Minibinder design against an enterobacterial serine endoprotease

The target was a serine endoprotease from Enterobacteriaceae, possibly a single domain of it.

Target sequence: MNLELQQSSQSQVDSSTIFSGIEGAEMSNKGQDKGVVVSSVKANSPAAQIGLKKGDVIIGANQQPVKNIAELRKILDSKPSVLALNIQRGDSSIYLLMQ

The binder had 92 residues and began as: SIKYFVLKLLGKAKNASEELKQKVEEAINKLSELIKKLKKEQRERVNKDLFDLVNFLLDLEKKGEITEKDIKEILKRIEEITKKIEKILAQN

Here is the predicted structure of the unmutated complex.
Amino acid sequence: MNLELQQSSQSQVDSSTIFSGIEGAEMSNKGQDKGVVVSSVKANSPAAQIGLKKGDVIIGANQQPVKNIAELRKILDSKPSVLALNIQRGDSSIYLLMQ
Amino acid sequence: SIKYFVLKLLGKAKNASEELKQKVEEAINKLSELIKKLKKEQRERVNKDLFDLVNFLLDLEKKGEITEKDIKEILKRIEEITKKIEKILAQN
């Protein structure tokens, strides 16, 4: 097993490296293509203002499934006019919109 | 923002009348102002409705050609959400 691959799959990134409009969240892959976990959210940040909370799992963005950070980054690299997130929060689906 | 997305799509609608575009602009402005009046828990009650509107806008953007019929549908959806929010606010 390549250590680089294992480290990459467990690495946390700041959400600003993905999209500045959601700055202030620490994110990591949930693993097994199950989405992007929000591990922390800085108070009064853009991420907090759109309603992201610790423990959220991002499973979709702009009608596209999100299996990992790379996919989320690809969707956001297109500079979409809005960001519409589908979030799994516990047993509930939550819908967040960037204003 | 949803407002800016709507305005962007109006600009792409080659054959929609200026009257229709003005009605949509007024409707989205009104919706935007009403949203500001919602308390946090009230806003959460309409998140799905706003999400569905955004999905429709995304579908139109992917389609490429935006017809007058599409613009009328945007107006209808905005007005439906406005009525729901007005009902929620009336309970304050």

The site centered on target strand residues Val82, Ala84, Leu85, Tyr95 and Leu97, bordered by the polar loop residues Asn62, Gln63 and Ser81. The binder's third helix lay across the strands and reached Asn62 and Gln63, while its first helix met Ser81 and Val82.

All structures and effects came from computation, and none was measured in an experiment. Each mutant was made from the incumbent, the best design up to that point, and compared with it. Replacements always refer to the binder.

1. p.Leu50Glu/p.Phe51Arg/p.Glu61Tyr was strongly disfavored by the calculation. Binder Phe51, in the third helix, had rested against target Ala84, Leu85, Tyr95 and Leu97, while binder Leu50 and Glu61 had grazed target Leu97 and Ser81, respectively. The mutant could not be docked reliably. Placing charges over a largely nonpolar surface was a likely cause, though no replacement was isolated.

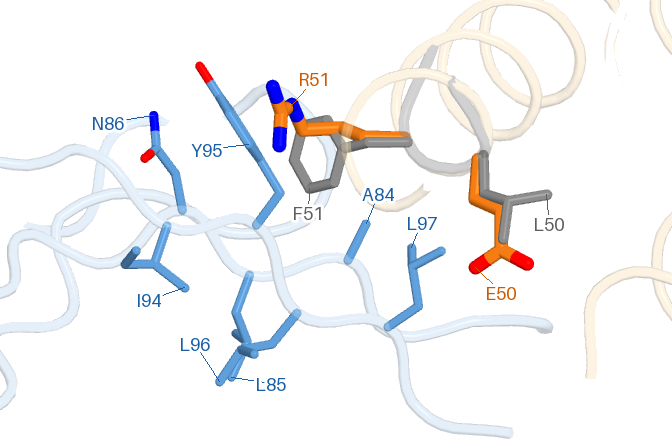
Replacements p.Phe51Arg/p.Leu50Glu, laid onto the earlier pose near target Ala84, Leu85, Tyr95 and Leu97, with old side chains gray, new ones orange and target residues blue. These views use one predicted model apiece and draw its polar contacts as dashes; the text goes by what most predictions agree on, which may be fewer bonds.

2. The calculation favored p.Lys8Arg/p.Lys40Arg/p.Arg43Gln, which became the incumbent. In the first helix, Arg8 kept the hydrogen bond to target Ser81. In the third, Arg40 lay against target Gln49 and bonded to its backbone, where lysine had made no lasting contact, and Gln43 gave up a faint touch on target Leu97 and Gln99. Binder Leu50 took up packing on Leu97 as Phe51 and Val54 lost it. The credit could not be divided among the replacements.

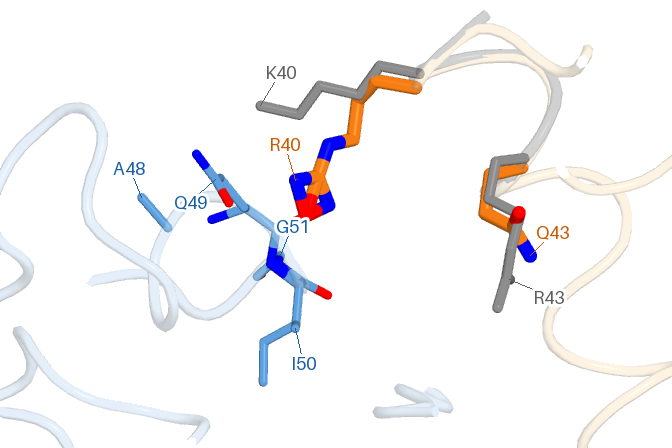
Replacements p.Lys40Arg/p.Arg43Gln, with the old binder laid onto the new pose, and target Ala48 through Gly51.

3. p.Arg8Lys/p.Lys48Ile/p.Phe51Gln was heavily disfavored. Lys8 still bonded to target Ser81, but Ile48 lost the lysine's packing on target Tyr95. Gln51 kept Tyr95 while releasing target Ala84 and Leu85, and binder Asn47 lost its bond to the Tyr95 backbone. A polar amide was probably a poor substitute for a ring on this patch, although the other replacements may have contributed.

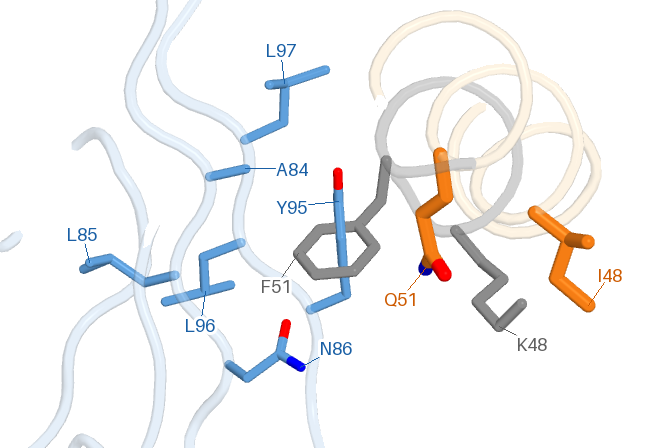
Replacements p.Phe51Gln/p.Lys48Ile with target Ala84, Leu85, Tyr95 and Leu97.

4. For p.Arg40Glu/p.Phe51Gln/p.Glu73Lys, the result was strongly unfavorable. No dependable complex emerged. The mutant had removed both the ring covering target Ala84, Leu85 and Tyr95 and the arginine bonded to target Gln49, since glutamate cannot ordinarily donate such a bond. Glu73, in the fourth helix, had been clear of the target. Gln51, shared with the previous mutant, was the leading suspect.

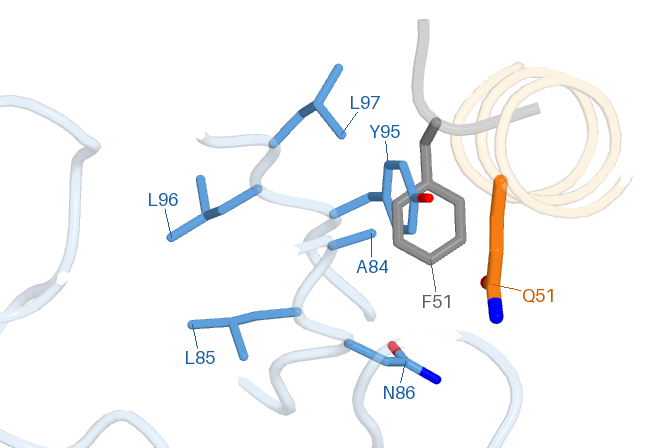
Replacement p.Phe51Gln with target Ala84, Leu85, Tyr95 and Leu97.

5. p.Arg40Leu was favored by the calculation and carried forward. Leucine surrendered the hydrogen bond to target Gln49 and only brushed target Ala48 through Gly51. Elsewhere, binder Asn47 gained packing on target Tyr95 and Leu97, and Phe5 on target Val82, while Phe51 lost target Leu85. The arginine's bond was thus dispensable, and the benefit may have come from a shift in how the binder sat.

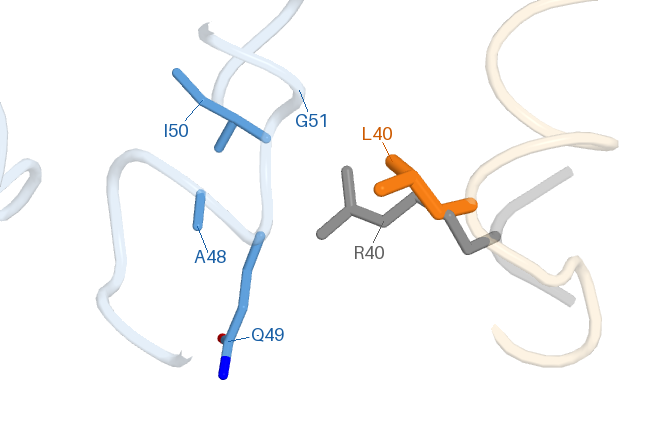
Replacement p.Arg40Leu with target Ala48, Gln49, Ile50 and Gly51.

6. The reversion p.Gln43Arg was disfavored. Glutamine had made no lasting contact, and arginine just reached target Leu97 and Gln99. Meanwhile, binder Asn47 came off Leu97 and Val54 came off target Ala84. The long, charged side chain may have disturbed neighboring packing while offering little itself.

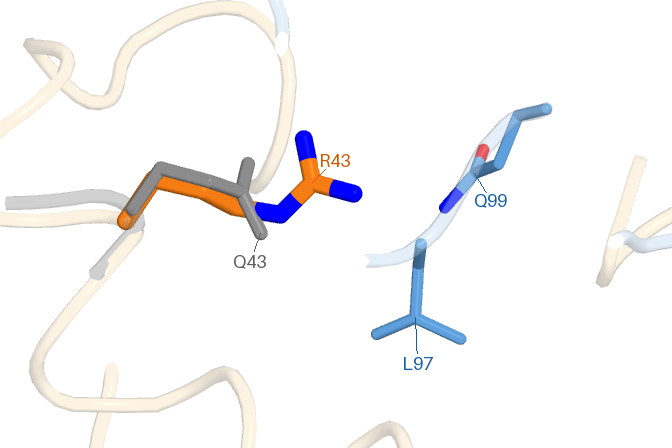
Replacement p.Gln43Arg with target Leu97 and Gln99.

7. The calculation disfavored p.Leu20Phe/p.Leu40Lys. Position 20, in the second helix, stayed away from the target, and Lys40 lost leucine's light touch on target Ala48 through Gly51. Binder Asn47 and Val54 again lost target Leu97 and Ala84, respectively. Either the restored charge or the added bulk within the binder could have been responsible.

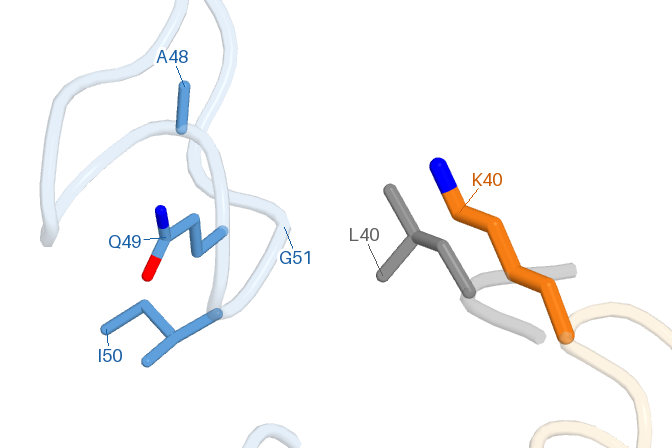
Replacement p.Leu40Lys with target Ala48 through Gly51.

8. p.Ser1Asn/p.Arg8Gln/p.Leu50Trp was disfavored by a wide margin. In the incumbent, Ser1 and Arg8 had both bonded to target Ser81, the former backbone to backbone, and Leu50 had packed against target Leu97. The mutant's placement was too uncertain to interpret. A shorter donor at position 8 or a bulky indole at position 50 might each have spoiled the fit.

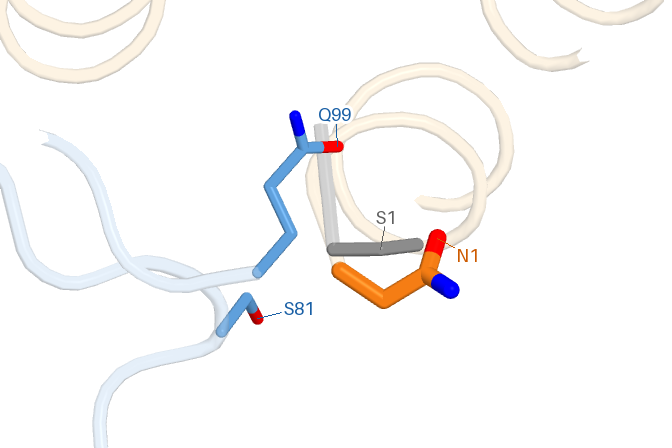
Replacement p.Ser1Asn, laid onto the earlier pose, with target Ser81 and Gln99.

9. p.Ile2Ser, at the start of the first helix, was strongly disfavored. Isoleucine had packed against target Val82 and Gln99 and made a backbone hydrogen bond with Gln99, whereas serine scarcely reached either. Binder Asn47 and Val54 also lost packing on the target strands. This lone replacement suggested that nonpolar bulk was needed to hold this end of the binder down.

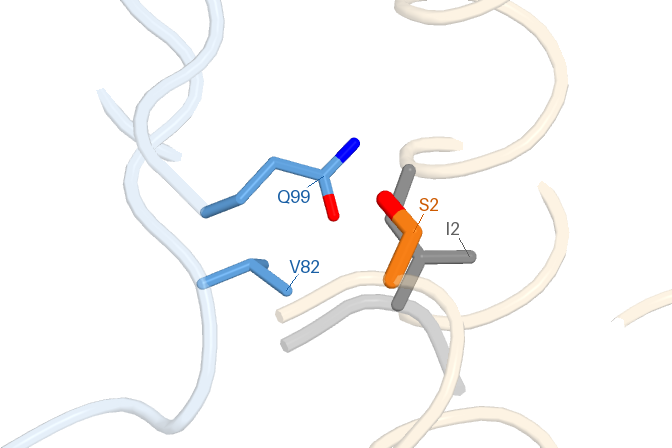
Replacement p.Ile2Ser with target Val82 and Gln99.

10. The calculation weighed heavily against p.Ser1Gln/p.Leu40Met, and no trustworthy arrangement was found. Ser1 had bonded to target Ser81 through the backbone, and Leu40 had only skimmed target Ala48 through Gly51. Glutamine has the same backbone and methionine is also nonpolar, so these contacts did not explain so large an effect.

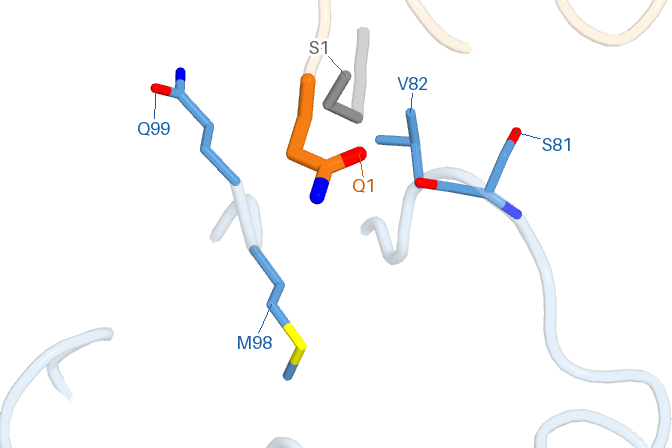
Replacement p.Ser1Gln with target Ser81, Val82, Met98 and Gln99.

11. p.Asn47Met, in the third helix, was sharply disfavored. Methionine retained packing on target Tyr95 and Leu97 but could not reproduce asparagine's hydrogen bond to the Tyr95 backbone. Binder Phe51 gained target Leu85 and Leu97, while Ile2 lost its bond to target Gln99 and Val54 left target Ala84. The added packing apparently did not compensate for leaving a strand's backbone without its polar partner.

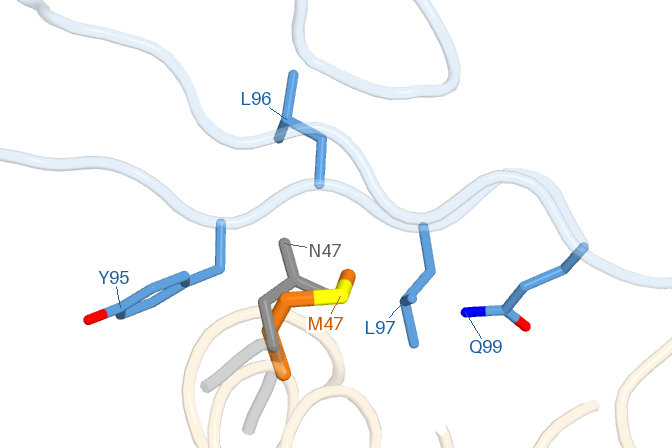
Replacement p.Asn47Met with target Tyr95, Leu96, Leu97 and Gln99.

12. p.Leu20Ala/p.Leu40Pro/p.Ile66Val was disfavored by the calculation. Position 20 and loop position 66 remained off the target, and Pro40 no longer grazed target Ala48 through Gly51. Binder Asn47 lost packing on target Tyr95 and Leu97, and Val54 lost target Ala84, although Phe51 regained target Leu85. Proline in a helix and smaller nonpolar residues elsewhere may have loosened the scaffold.

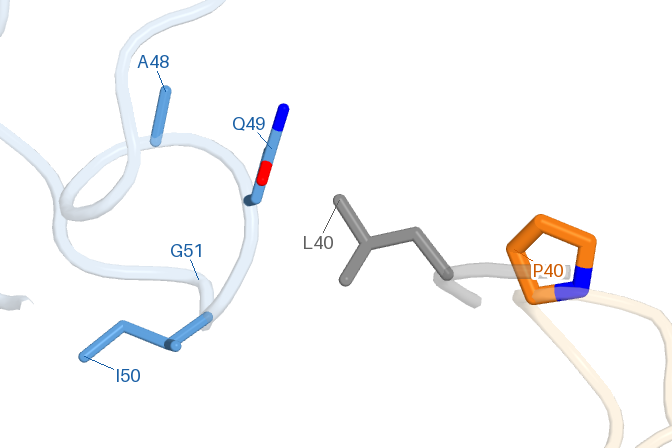
Replacement p.Leu40Pro with target Ala48 through Gly51.

13. With p.Phe51Leu/p.Leu58Phe, the calculation was strongly unfavorable. Leu51 kept target Tyr95 but lost target Ala84. Farther along the helix, Phe58 kept target Asn62 and Gln63 and added Val82. Binder Ile2 lost its bond to target Gln99, and Asn47 and Val54 lost packing. Leucine may have been too small for position 51, though crowding by the new ring was also possible.

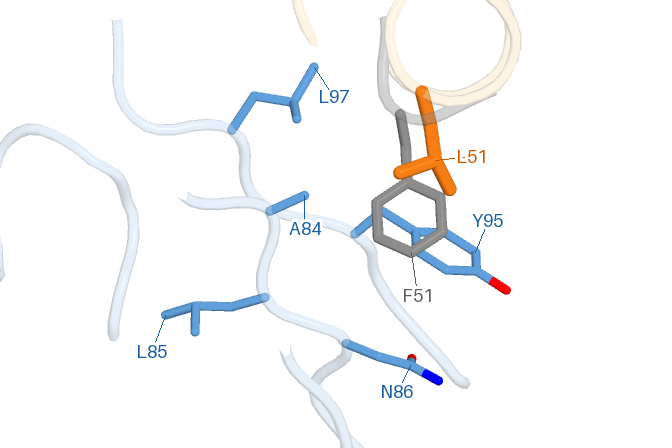
Replacement p.Phe51Leu with target Ala84, Leu85, Tyr95 and Leu97.

14. p.Tyr4Asp/p.Leu58Met was favored and became the incumbent. Position 4, in the first helix, had no lasting target contact before or after, and Met58 lay against target Asn62 and Gln63 as leucine had. Binder Phe51 recovered target Leu85, while Phe5 lost packing on target Ser81 and Val82, and Val54 on Ala84. Flexible methionine may have fitted the loop better, or aspartate may have stabilized the helix's amino end. The contacts did not settle it.

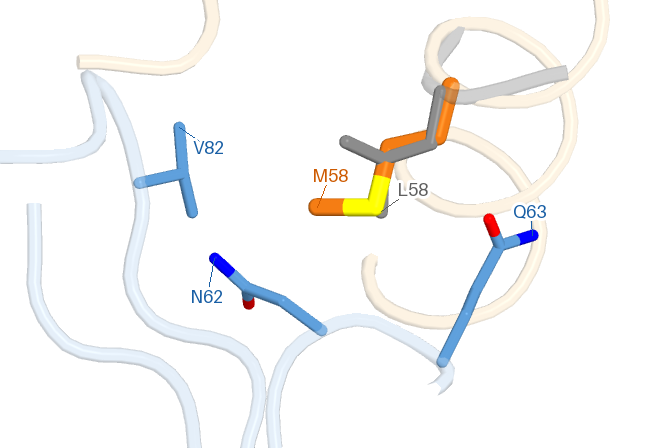
Replacement p.Leu58Met with target Asn62, Gln63 and Val82.

15. The calculation strongly disfavored p.Glu44Met/p.Met58Val. Glu44, in the third helix, had only brushed target Gly51, whereas Met58 had packed against target Asn62 and Gln63. No credible complex was obtained. Valine is short and a relatively poor helix former, so it may have failed to reach the loop, but its effect was not separated from that of Met44.

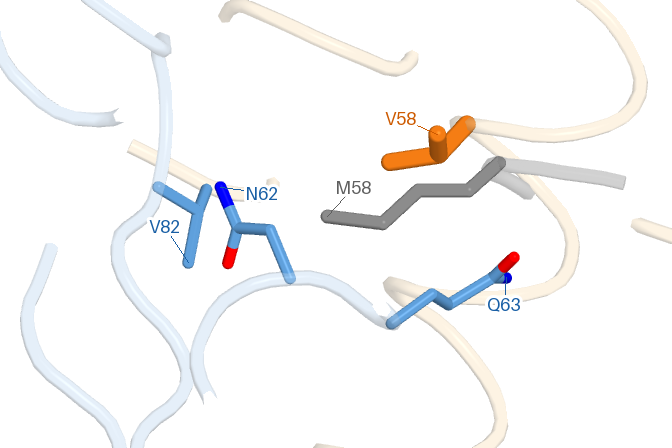
Replacement p.Met58Val with target Asn62, Gln63 and Val82.

16. p.Phe51Met was heavily disfavored. Methionine kept target Ala84 and Tyr95 but lost Leu85, and binder Ile2 lost both its packing and its bond with target Gln99. As the only isolated replacement at position 51, it suggested that nonpolar character was insufficient and that the broad, rigid ring mattered. That reading also fitted the arginine, glutamine and leucine mutants.

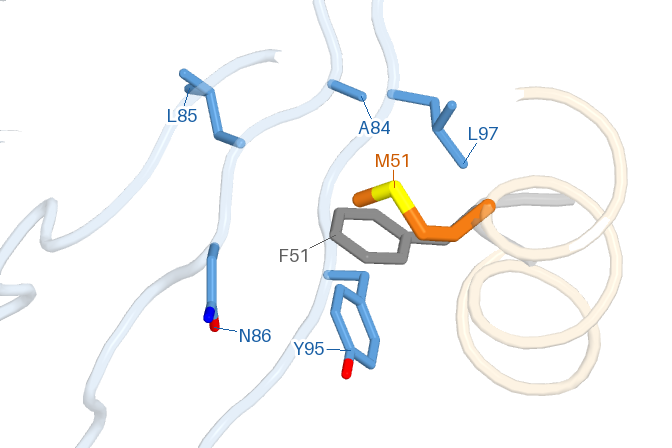
Replacement p.Phe51Met with target Ala84, Leu85, Tyr95 and Leu97.

17. p.Phe5Leu/p.Leu50Ile was disfavored. Leu5 packed against target Val82, where phenylalanine had only grazed target Ser81, and Ile50 kept target Leu97. Binder Ser1 gained target Gln99, but Arg8 lost its hydrogen bond to Ser81. That loss may have outweighed the new packing, and either replacement could have caused it.

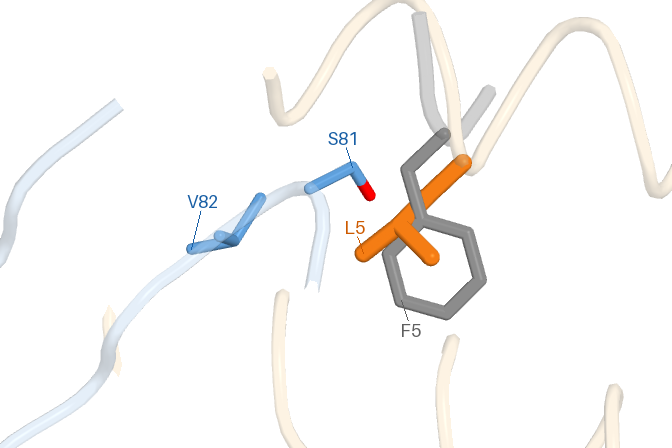
Replacement p.Phe5Leu with target Ser81 and Val82.

The best design overall was mutant 14, which differed from the start by p.Tyr4Asp/p.Lys8Arg/p.Lys40Leu/p.Arg43Gln/p.Leu58Met. The calculation strongly favored it over the starting design, and its interface was predicted with confidence.

Final sequence: SIKDFVLRLLGKAKNASEELKQKVEEAINKLSELIKKLKLEQQERVNKDLFDLVNFLMDLEKKGEITEKDIKEILKRIEEITKKIEKILAQN

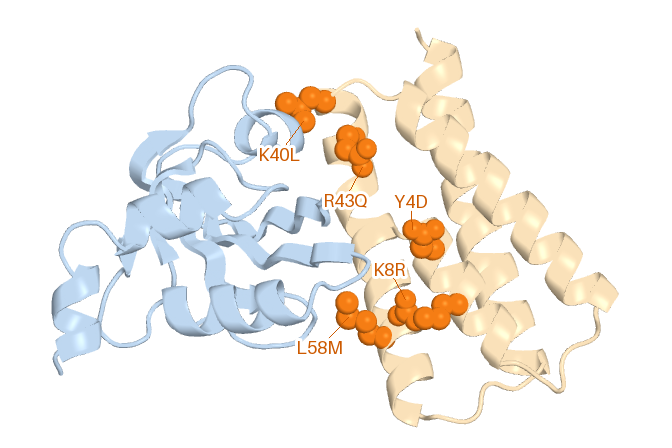
The whole final complex, with the target pale blue, the binder pale orange and side chains that differ from the start as orange spheres.

For this target, the predictions favored an aromatic ring at binder position 51 over target Ala84, Leu85 and Tyr95, an amide at 47 bonded to the Tyr95 backbone, and a bulky nonpolar residue at 2 against target Val82 and Gln99. Single replacements supported each of these, as well as leucine over arginine at 40 and glutamine over arginine at 43.

With less direct support, they favored a long, flexible nonpolar side chain at binder position 58 beside target Asn62 and Gln63, and Ser1 and a long donor at 8 for target Ser81. Binder Lys48 on target Tyr95 and Leu50 on target Leu97 were changed only in disfavored combinations. Binder Val54, on target Val82 and Leu97, and Asn55, Asp59 and Lys62, bonded to target Gln63, completed the interface but were never varied.

The predictions argued for avoiding polar or aliphatic substitutes for binder Phe51, a small polar residue in place of Ile2, and extra packing gained at the expense of the hydrogen bonds to target Tyr95 or Ser81.